Designing a minibinder against a DUF1508 domain

An exposed strand edge beside a short helix poses a mixed chemical problem. Its backbone offers hydrogen bonds that demand close alignment, while the surrounding side chains range from greasy to charged. A binder has to cover that surface without crowding it or stranding polar groups away from water. The site here belonged to a DUF1508 domain-containing protein from Lactobacillus sp. KimC2.

Target sequence: MTTKSKYLIQVTDSENNKVYFEREEKWRLYFSSALFIAKLFDTYEEAEKTAKVVKKSVRKTSKVEITYTKEEKC

Starting binder, 91 residues: GPANDAARRPRRVRVELTLDGRPMTVDLELVPGEIVFVTLPAKPGATLTINRVLDPNGNDVPHKVFVGRRKDEDEPTIIFVLQIAAPDDDQ

Backbone model:
């Protein structure tokens, strides 16, 4: 079993609906409500770079957060 | 969530699950409130059910779990995402 620290990006709108950053492709950002699809970043710094782009792309009333997580490979 | 909540101590849990009809357990050490992605080897089309999440005393641990899979893995896998409940307050 291998454990690695990872980070993901959560976007919460003003009605408390949550979506997770999935990927950036051809200058488009994709999000999903399914947590298991969320992109897992290796470092906080990489997540932060993307979170800044995400924050510019969502409504100002939306909250963009970087969440710590773990990946366990069995 | 804040990384330094004072009430967050790692807890040992045993996850009882059924993978493609076979009962299995996975032992994890989790910080309450943190999300963990657990990857299991599995054939394409395999099913996964998370049956119970138990502490070392055999008591149920409140939690949230989601099951899914990622296509872009080099080997076939199935994933469950687990978060055990943090204490009610930041105490």
């Amino acid at each position: 079993m291998t454990t690695k620290s990872k980070y993901l990006i959560q976007v919460t709108d003003s009605e408390n609906n949550k979506v997770y950053f999935e990927r950036e492709e051809k200058w488009r950002l994709y999000f999903s409500s399914a947590l298991f699809i969320a992109k897992l970043f290796d470092t906080y710094e990489e997540a932060e770079k993307t979170a800044k782009v995400v924050k510019k792309s969502v409504r100002k009333t939306s909250k963009v957060e970087i969440t710590y997580t773990k990946e366990e490979k069995c | 969530g804040p990384a330094n909540d004072a009430a967050r101590r790692p807890r040992r849990v045993r996850v009882e699950l059924t993978l493609d009809g076979r009962p299995m357990t996975v032992d994890l050490e989790l910080v309450p409130g943190e999300i963990v992605f657990v990857t299991l080897p599995a054939k394409p089309g395999a099913t996964l059910t998370i049956n119970r999440v138990l502490d070392p005393n055999g008591n149920d641990v409140p939690h949230k779990v989601f099951v899914g899979r990622r296509k872009d893995e080099d080997e076939p896998t199935i994933i469950f995402v687990l978060q055990i409940a943090a204490p009610d307050d930041d105490q």

All structures and effects on binding described here came from computation, and none was measured in an experiment.

In the starting model, the binder's third strand and the loop before it paired with the target's last strand, through backbone hydrogen bonds to target K70, E72 and C74. Binder F37 and V81 lay against the helix bearing target L35 and F36. Each trial made one mutation in the parent sequence, meaning the best design up to that point.

1. Changing E to D at position 29 left predicted affinity about the same. This residue, in the binder's second strand, only grazed target K70 in either form. Shortening the side chain while keeping its charge apparently mattered little at so marginal a contact, and E29 was retained.

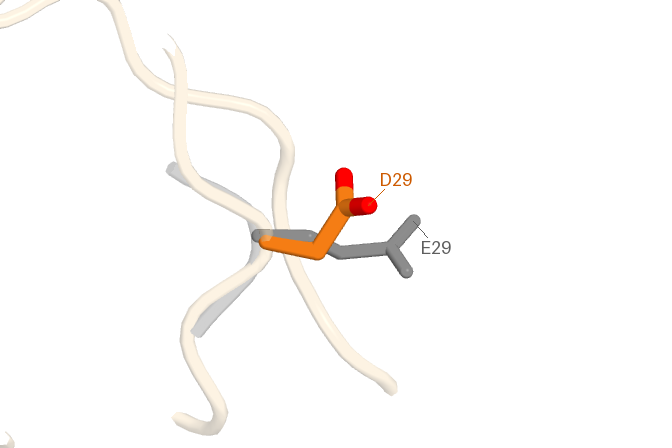
E to D at binder position 29, with the old side chain in gray and the new in orange; target residues, blue in these close-ups, are too distant to appear here. Each close-up shows one of several predicted models, with close polar atoms joined by dashes; only those that persist from model to model count as bonds in the text.

2. With V to L at position 38, the design scored below the parent sequence. Valine sat in the binder's pairing strand and rested against target E72, whereas the leucine variant could not be placed confidently on the target. Leucine is longer and less inclined to form strands, either of which might have disturbed the pairing. Valine stayed.

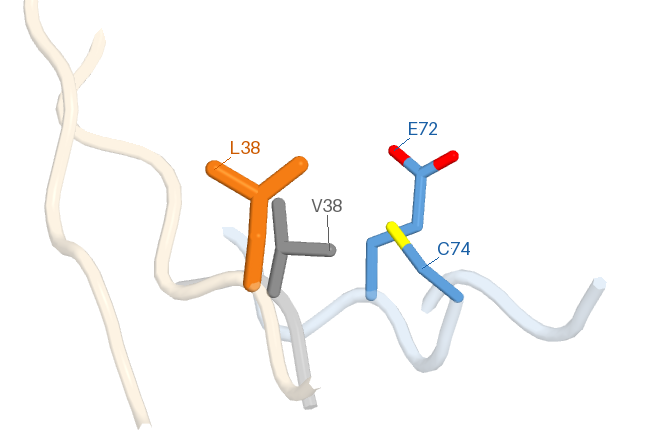
V to L at binder position 38, with target E72 and C74.

3. Replacing T with R at position 39 raised predicted affinity. Threonine, in the same strand, had made backbone hydrogen bonds with target E72 and C74 and touched K73. Arginine preserved all of this and also reached target E71, lying against it and forming a salt bridge. A long, positive side chain plausibly suited this acidic neighbor, and R39 entered the parent sequence.

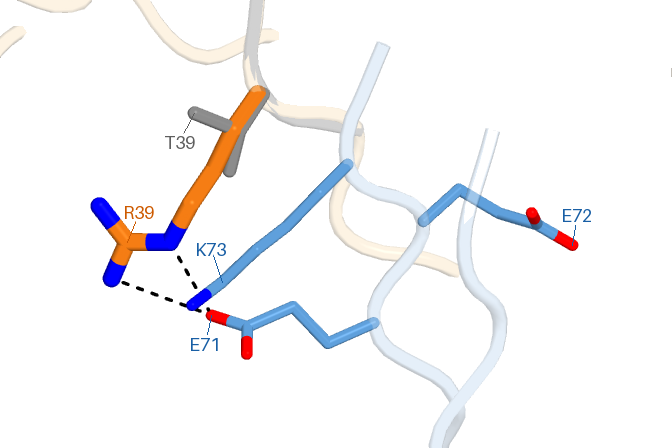
T to R at binder position 39, with target E71, E72 and K73.

4. The mutation of L to F at position 40 scored level with the parent sequence. Both side chains leaned on C74, the target's last residue, so the aromatic ring found no new partner. Elsewhere, binder E29 gained a backbone hydrogen bond to target K70 and binder I79 met target F36, without evident benefit. Leucine was kept.

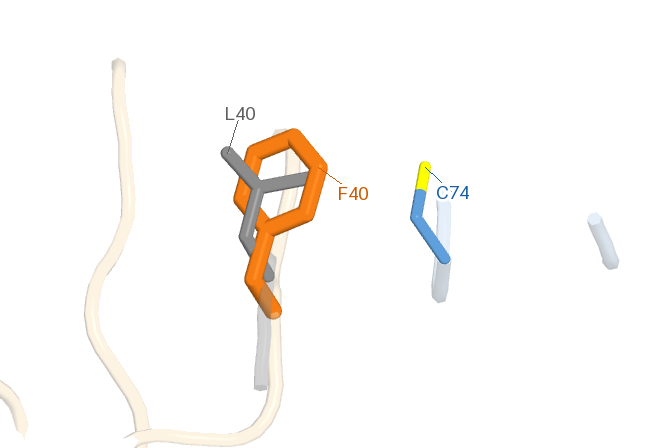
L to F at binder position 40, with target C74.

5. Predicted affinity hardly moved with P to A at position 41. Proline, further along the binder's pairing strand, had rested on target C74, which alanine only brushed. That contact at the tip of the target's chain seemed to contribute little, and the mutation was not adopted.

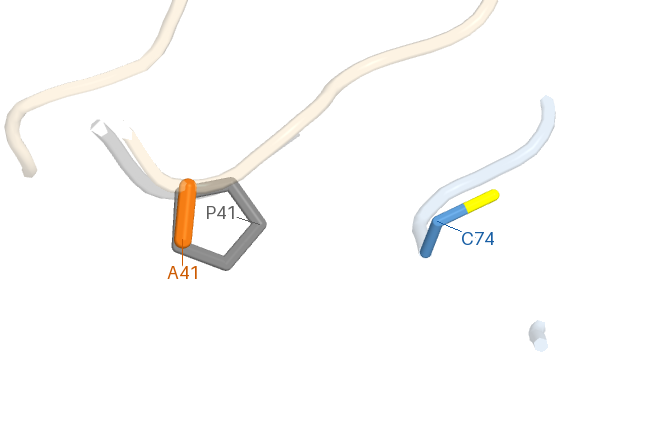
P to A at binder position 41, with target C74.

6. Exchanging A for S at position 86 made no appreciable difference to predicted affinity. Neither residue, in a loop near the binder's end, had lasting contact with the target. The added hydroxyl presumably just met water, and the parent sequence stood.

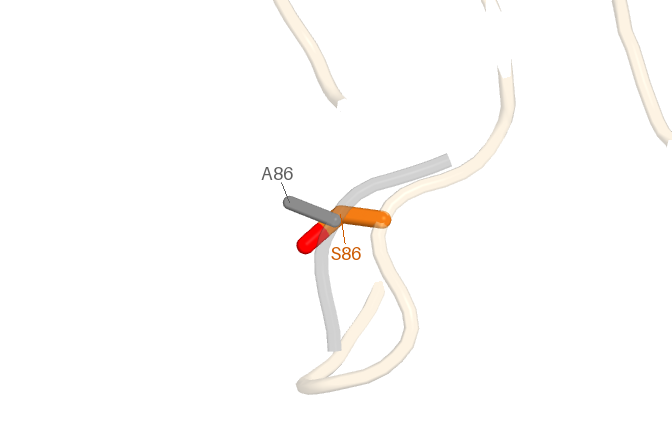
A to S at binder position 86, with no target residue near enough to be drawn.

7. Predicted affinity fell with I to N at position 35, in the loop leading into the binder's pairing strand. Asparagine kept the backbone hydrogen bonds to target T69 and K70 but lost isoleucine's contact with target L35. A backbone bond gained between binder E29 and target K70 did not compensate. A polar amide was probably poor cover for the target's leucine, and the mutation was dropped.

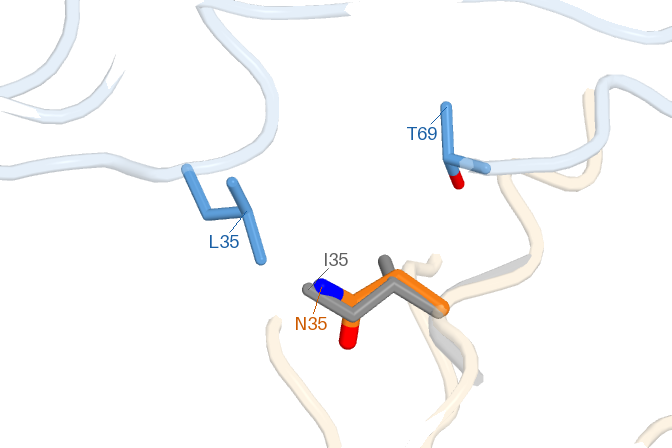
I to N at binder position 35, with target L35 and T69.

8. The variant with V to R at position 38 scored far below the parent sequence. In place of valine's contact with target E72, there was no reliable binding arrangement to inspect. Although arginine could in principle pair with that glutamate, a nearby opposite charge was evidently not enough. The mutation was discarded.

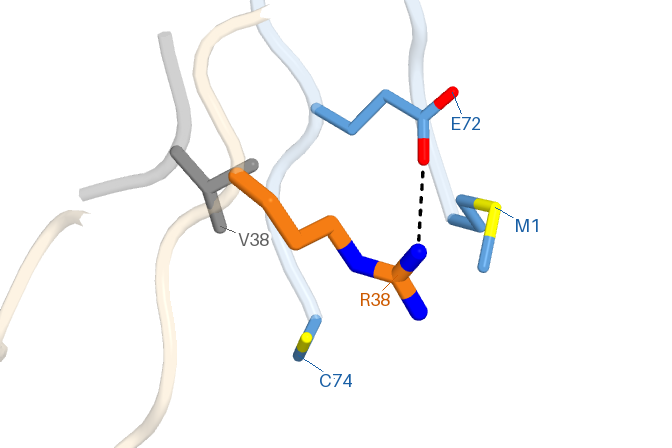
V to R at binder position 38, with target M1, E72 and C74.

9. Substituting I for G at position 68 lowered predicted affinity sharply. Glycine, in the binder's fifth strand, had only just touched target F36, and the model with isoleucine was uncertain about how the proteins met. The absence of a side chain may have left room for the target's ring, so a faint contact need not mean vacant space. Glycine remained.

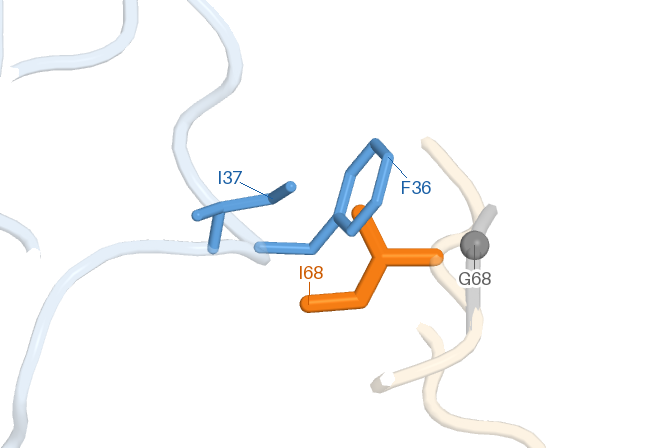
G to I at binder position 68, with the variant laid onto the parent's pose beside target F36 and I37.

10. Putting K in place of V at position 38 also gave a much lower predicted affinity. As with arginine, no trustworthy complex emerged to compare with valine's contact on target E72. Long, flexible, charged side chains appeared ill suited to this part of the binder's strand, and the parent sequence was unchanged.

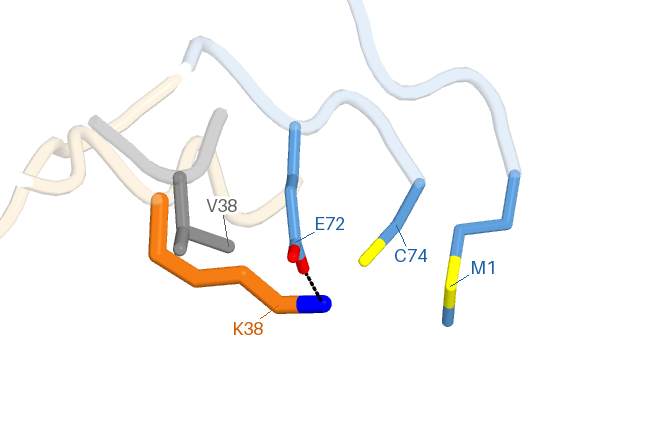
V to K at binder position 38, with target M1, E72 and C74.

11. After F to M at position 37, the design scored well below the parent sequence. From the middle of the pairing strand, phenylalanine had reached target L8, L35, F36, L40, T69 and E71, while its backbone bonded with K70 and E72. The methionine variant had no dependable placement. A flexible chain, though hydrophobic, may have been unable to replace a flat, rigid ring, and it was rejected.

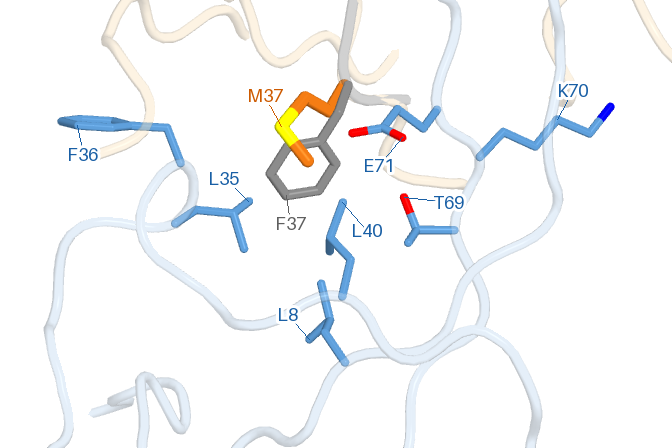
F to M at binder position 37, with the variant laid onto the parent's pose among target L8, L35, F36, L40, T69 and E71.

12. The change from I to L at position 35 scored above the parent sequence. Like isoleucine, leucine touched target L35 and made backbone hydrogen bonds to T69 and K70. The differences lay elsewhere: binder E29 gained a backbone bond to target K70, and binder R70 settled against target I37. The E29 bond had appeared before without benefit, so it was an unlikely sole cause. Together with the asparagine result, this suggested a hydrophobic position where leucine's shape fitted better. Leucine was carried forward.

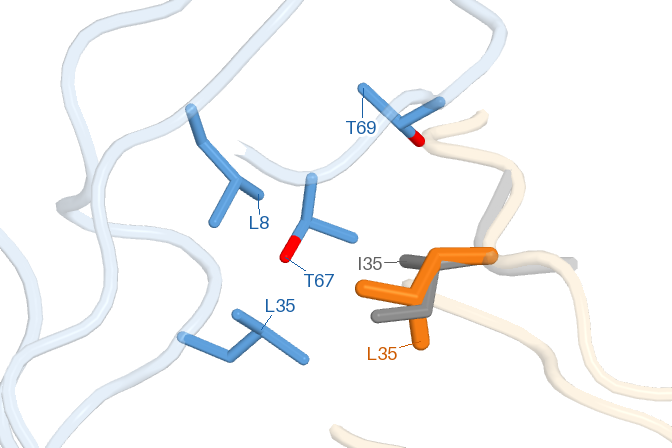
I to L at binder position 35, with target L8, L35, T67 and T69.

13. Predicted affinity dropped steeply with V to I at position 38. Where valine had sat against target E72, isoleucine only skimmed E72 and C74, and binder E29 lost its backbone bond to target K70. Isoleucine shares valine's branching and liking for strands, so its extra carbon pointed to size as the likely difficulty. Valine was retained.

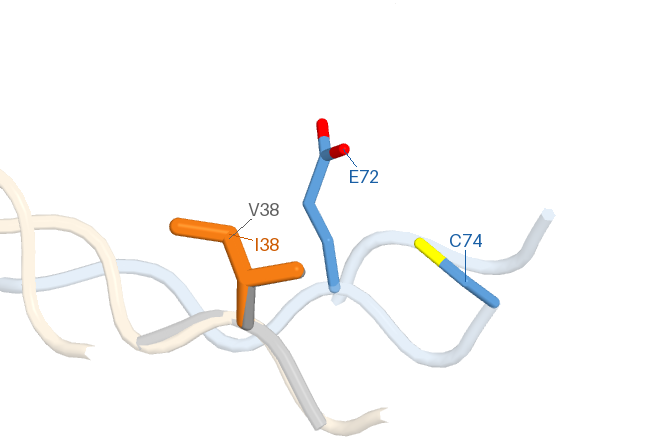
V to I at binder position 38, with target E72 and C74.

14. The design with V to H at position 38 scored far below the parent sequence. Valine's contact with target E72 gave way to a complex too uncertain to interpret. Aliphatic, charged and aromatic replacements had now all done worse, and all were larger than valine, which supported the inference of tight space. Histidine was not kept.

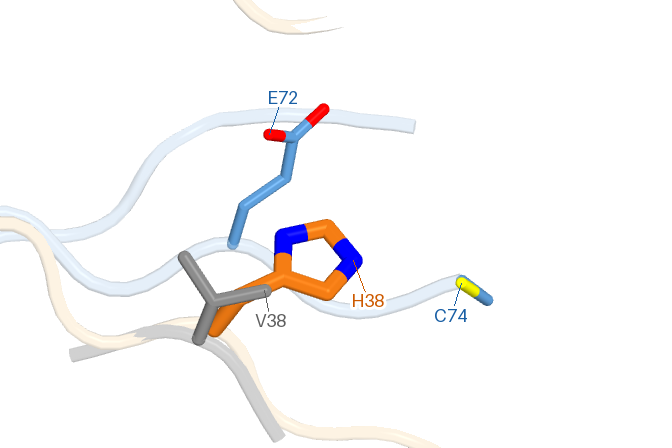
V to H at binder position 38, with target E72 and C74.

15. Changing F to E at position 66 gave a higher predicted affinity. Phenylalanine, in the binder's fifth strand, had touched target L35. Glutamate lay against target A34, L35 and F36 and hydrogen bonded to the backbone of the latter two, although binder F37 lost contact with target F36. The first turn of a helix exposes backbone NH groups, so the carboxylate probably capped the target's helix, something phenylalanine could not do. E66 joined the parent sequence.

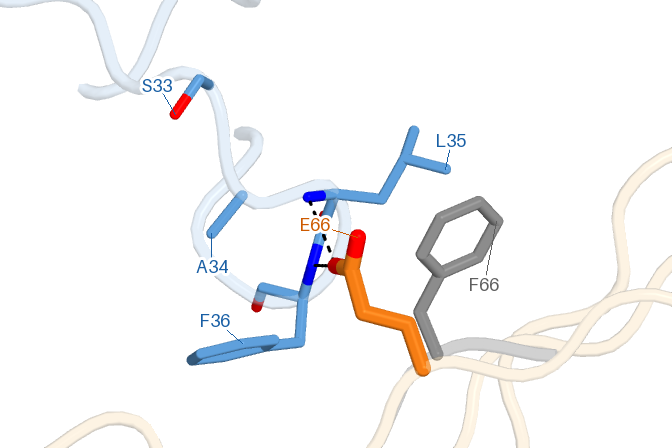
F to E at binder position 66, with target S33, A34, L35 and F36.

16. With Q to E at position 83, predicted affinity was essentially unchanged. This position in the binder's sixth strand had no persistent target contact before or after. The added negative charge apparently found nothing to engage, and glutamine stayed.

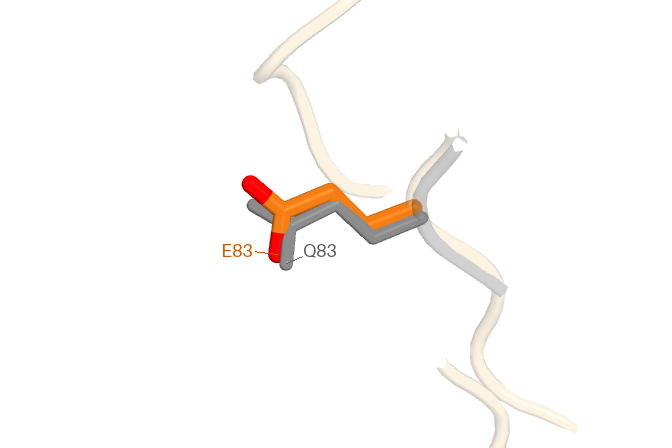
Q to E at binder position 83, with no target residue near enough to be drawn.

17. Replacing V with L at position 81 brought a large fall in predicted affinity. Both residues, in the binder's sixth strand, touched target L35 and F36, but the surroundings shifted. Binder L35 lost its backbone pairing with target K70, binder R39 left target E71, and binder E66 lost its bond to target L35. New contacts, from binder L28 to target M1 and a salt bridge from binder E34 to target K70, did not make up for this. The larger side chain may have wedged the partners out of alignment, and it was discarded.

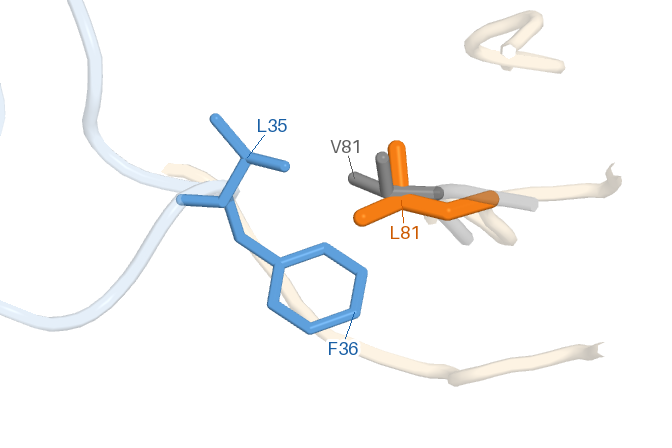
V to L at binder position 81, with target L35 and F36.

18. The mutation of F to H at position 37 scored above the parent sequence. Histidine gave up phenylalanine's packing against target L8, L35 and E71, but kept contact with L40 and T69 and the backbone pairing with K70 and E72. It added hydrogen bonds to target T69 and the backbone of target L35, while binder L35 gained contact with T69. Given methionine's result, the pocket seemed to favor a flat ring, especially one able to satisfy its polar groups. H37 was adopted.

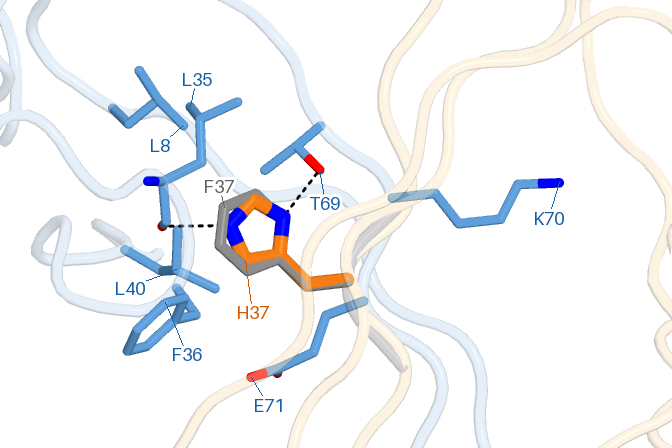
F to H at binder position 37, with target L8, L35, F36, L40, T69 and E71.

The best design combined I to L at position 35, F to H at position 37, T to R at position 39 and F to E at position 66. It scored far above the starting binder, and its interface was modelled with confidence.

Final binder: GPANDAARRPRRVRVELTLDGRPMTVDLELVPGELVHVRLPAKPGATLTINRVLDPNGNDVPHKVEVGRRKDEDEPTIIFVLQIAAPDDDQ

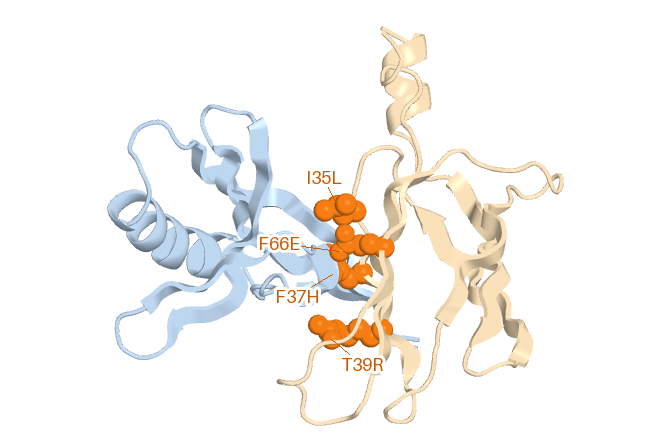
The whole final complex, with the target in pale blue, the binder in pale orange and the side chains that differ from the start as orange spheres.

For this target, the predictions favored backbone pairing from binder positions 35, 37 and 39 to target K70, E72 and C74. Along that stretch they preferred leucine at 35 to cover target L35, a hydrogen-bonding ring at 37 beside target T69, compact valine at 38, and arginine at 39 against target E71 and K73. Arginine's salt bridge was absent from the final model, so its reach may have mattered as well as its charge. At the target's helix, they favored glutamate at binder position 66 to meet the exposed backbone, with glycine at 68 and valine at 81.

The predictions argued against extra bulk at binder positions 38, 68 and 81, a polar amide at 35, and a flexible chain in place of the ring at 37. The mutations tried at 29, 40, 41, 83 and 86 made little difference. Overall, the models favored a snug fit that preserved the strand pairing, with polar side chains placed where the target offered them partners.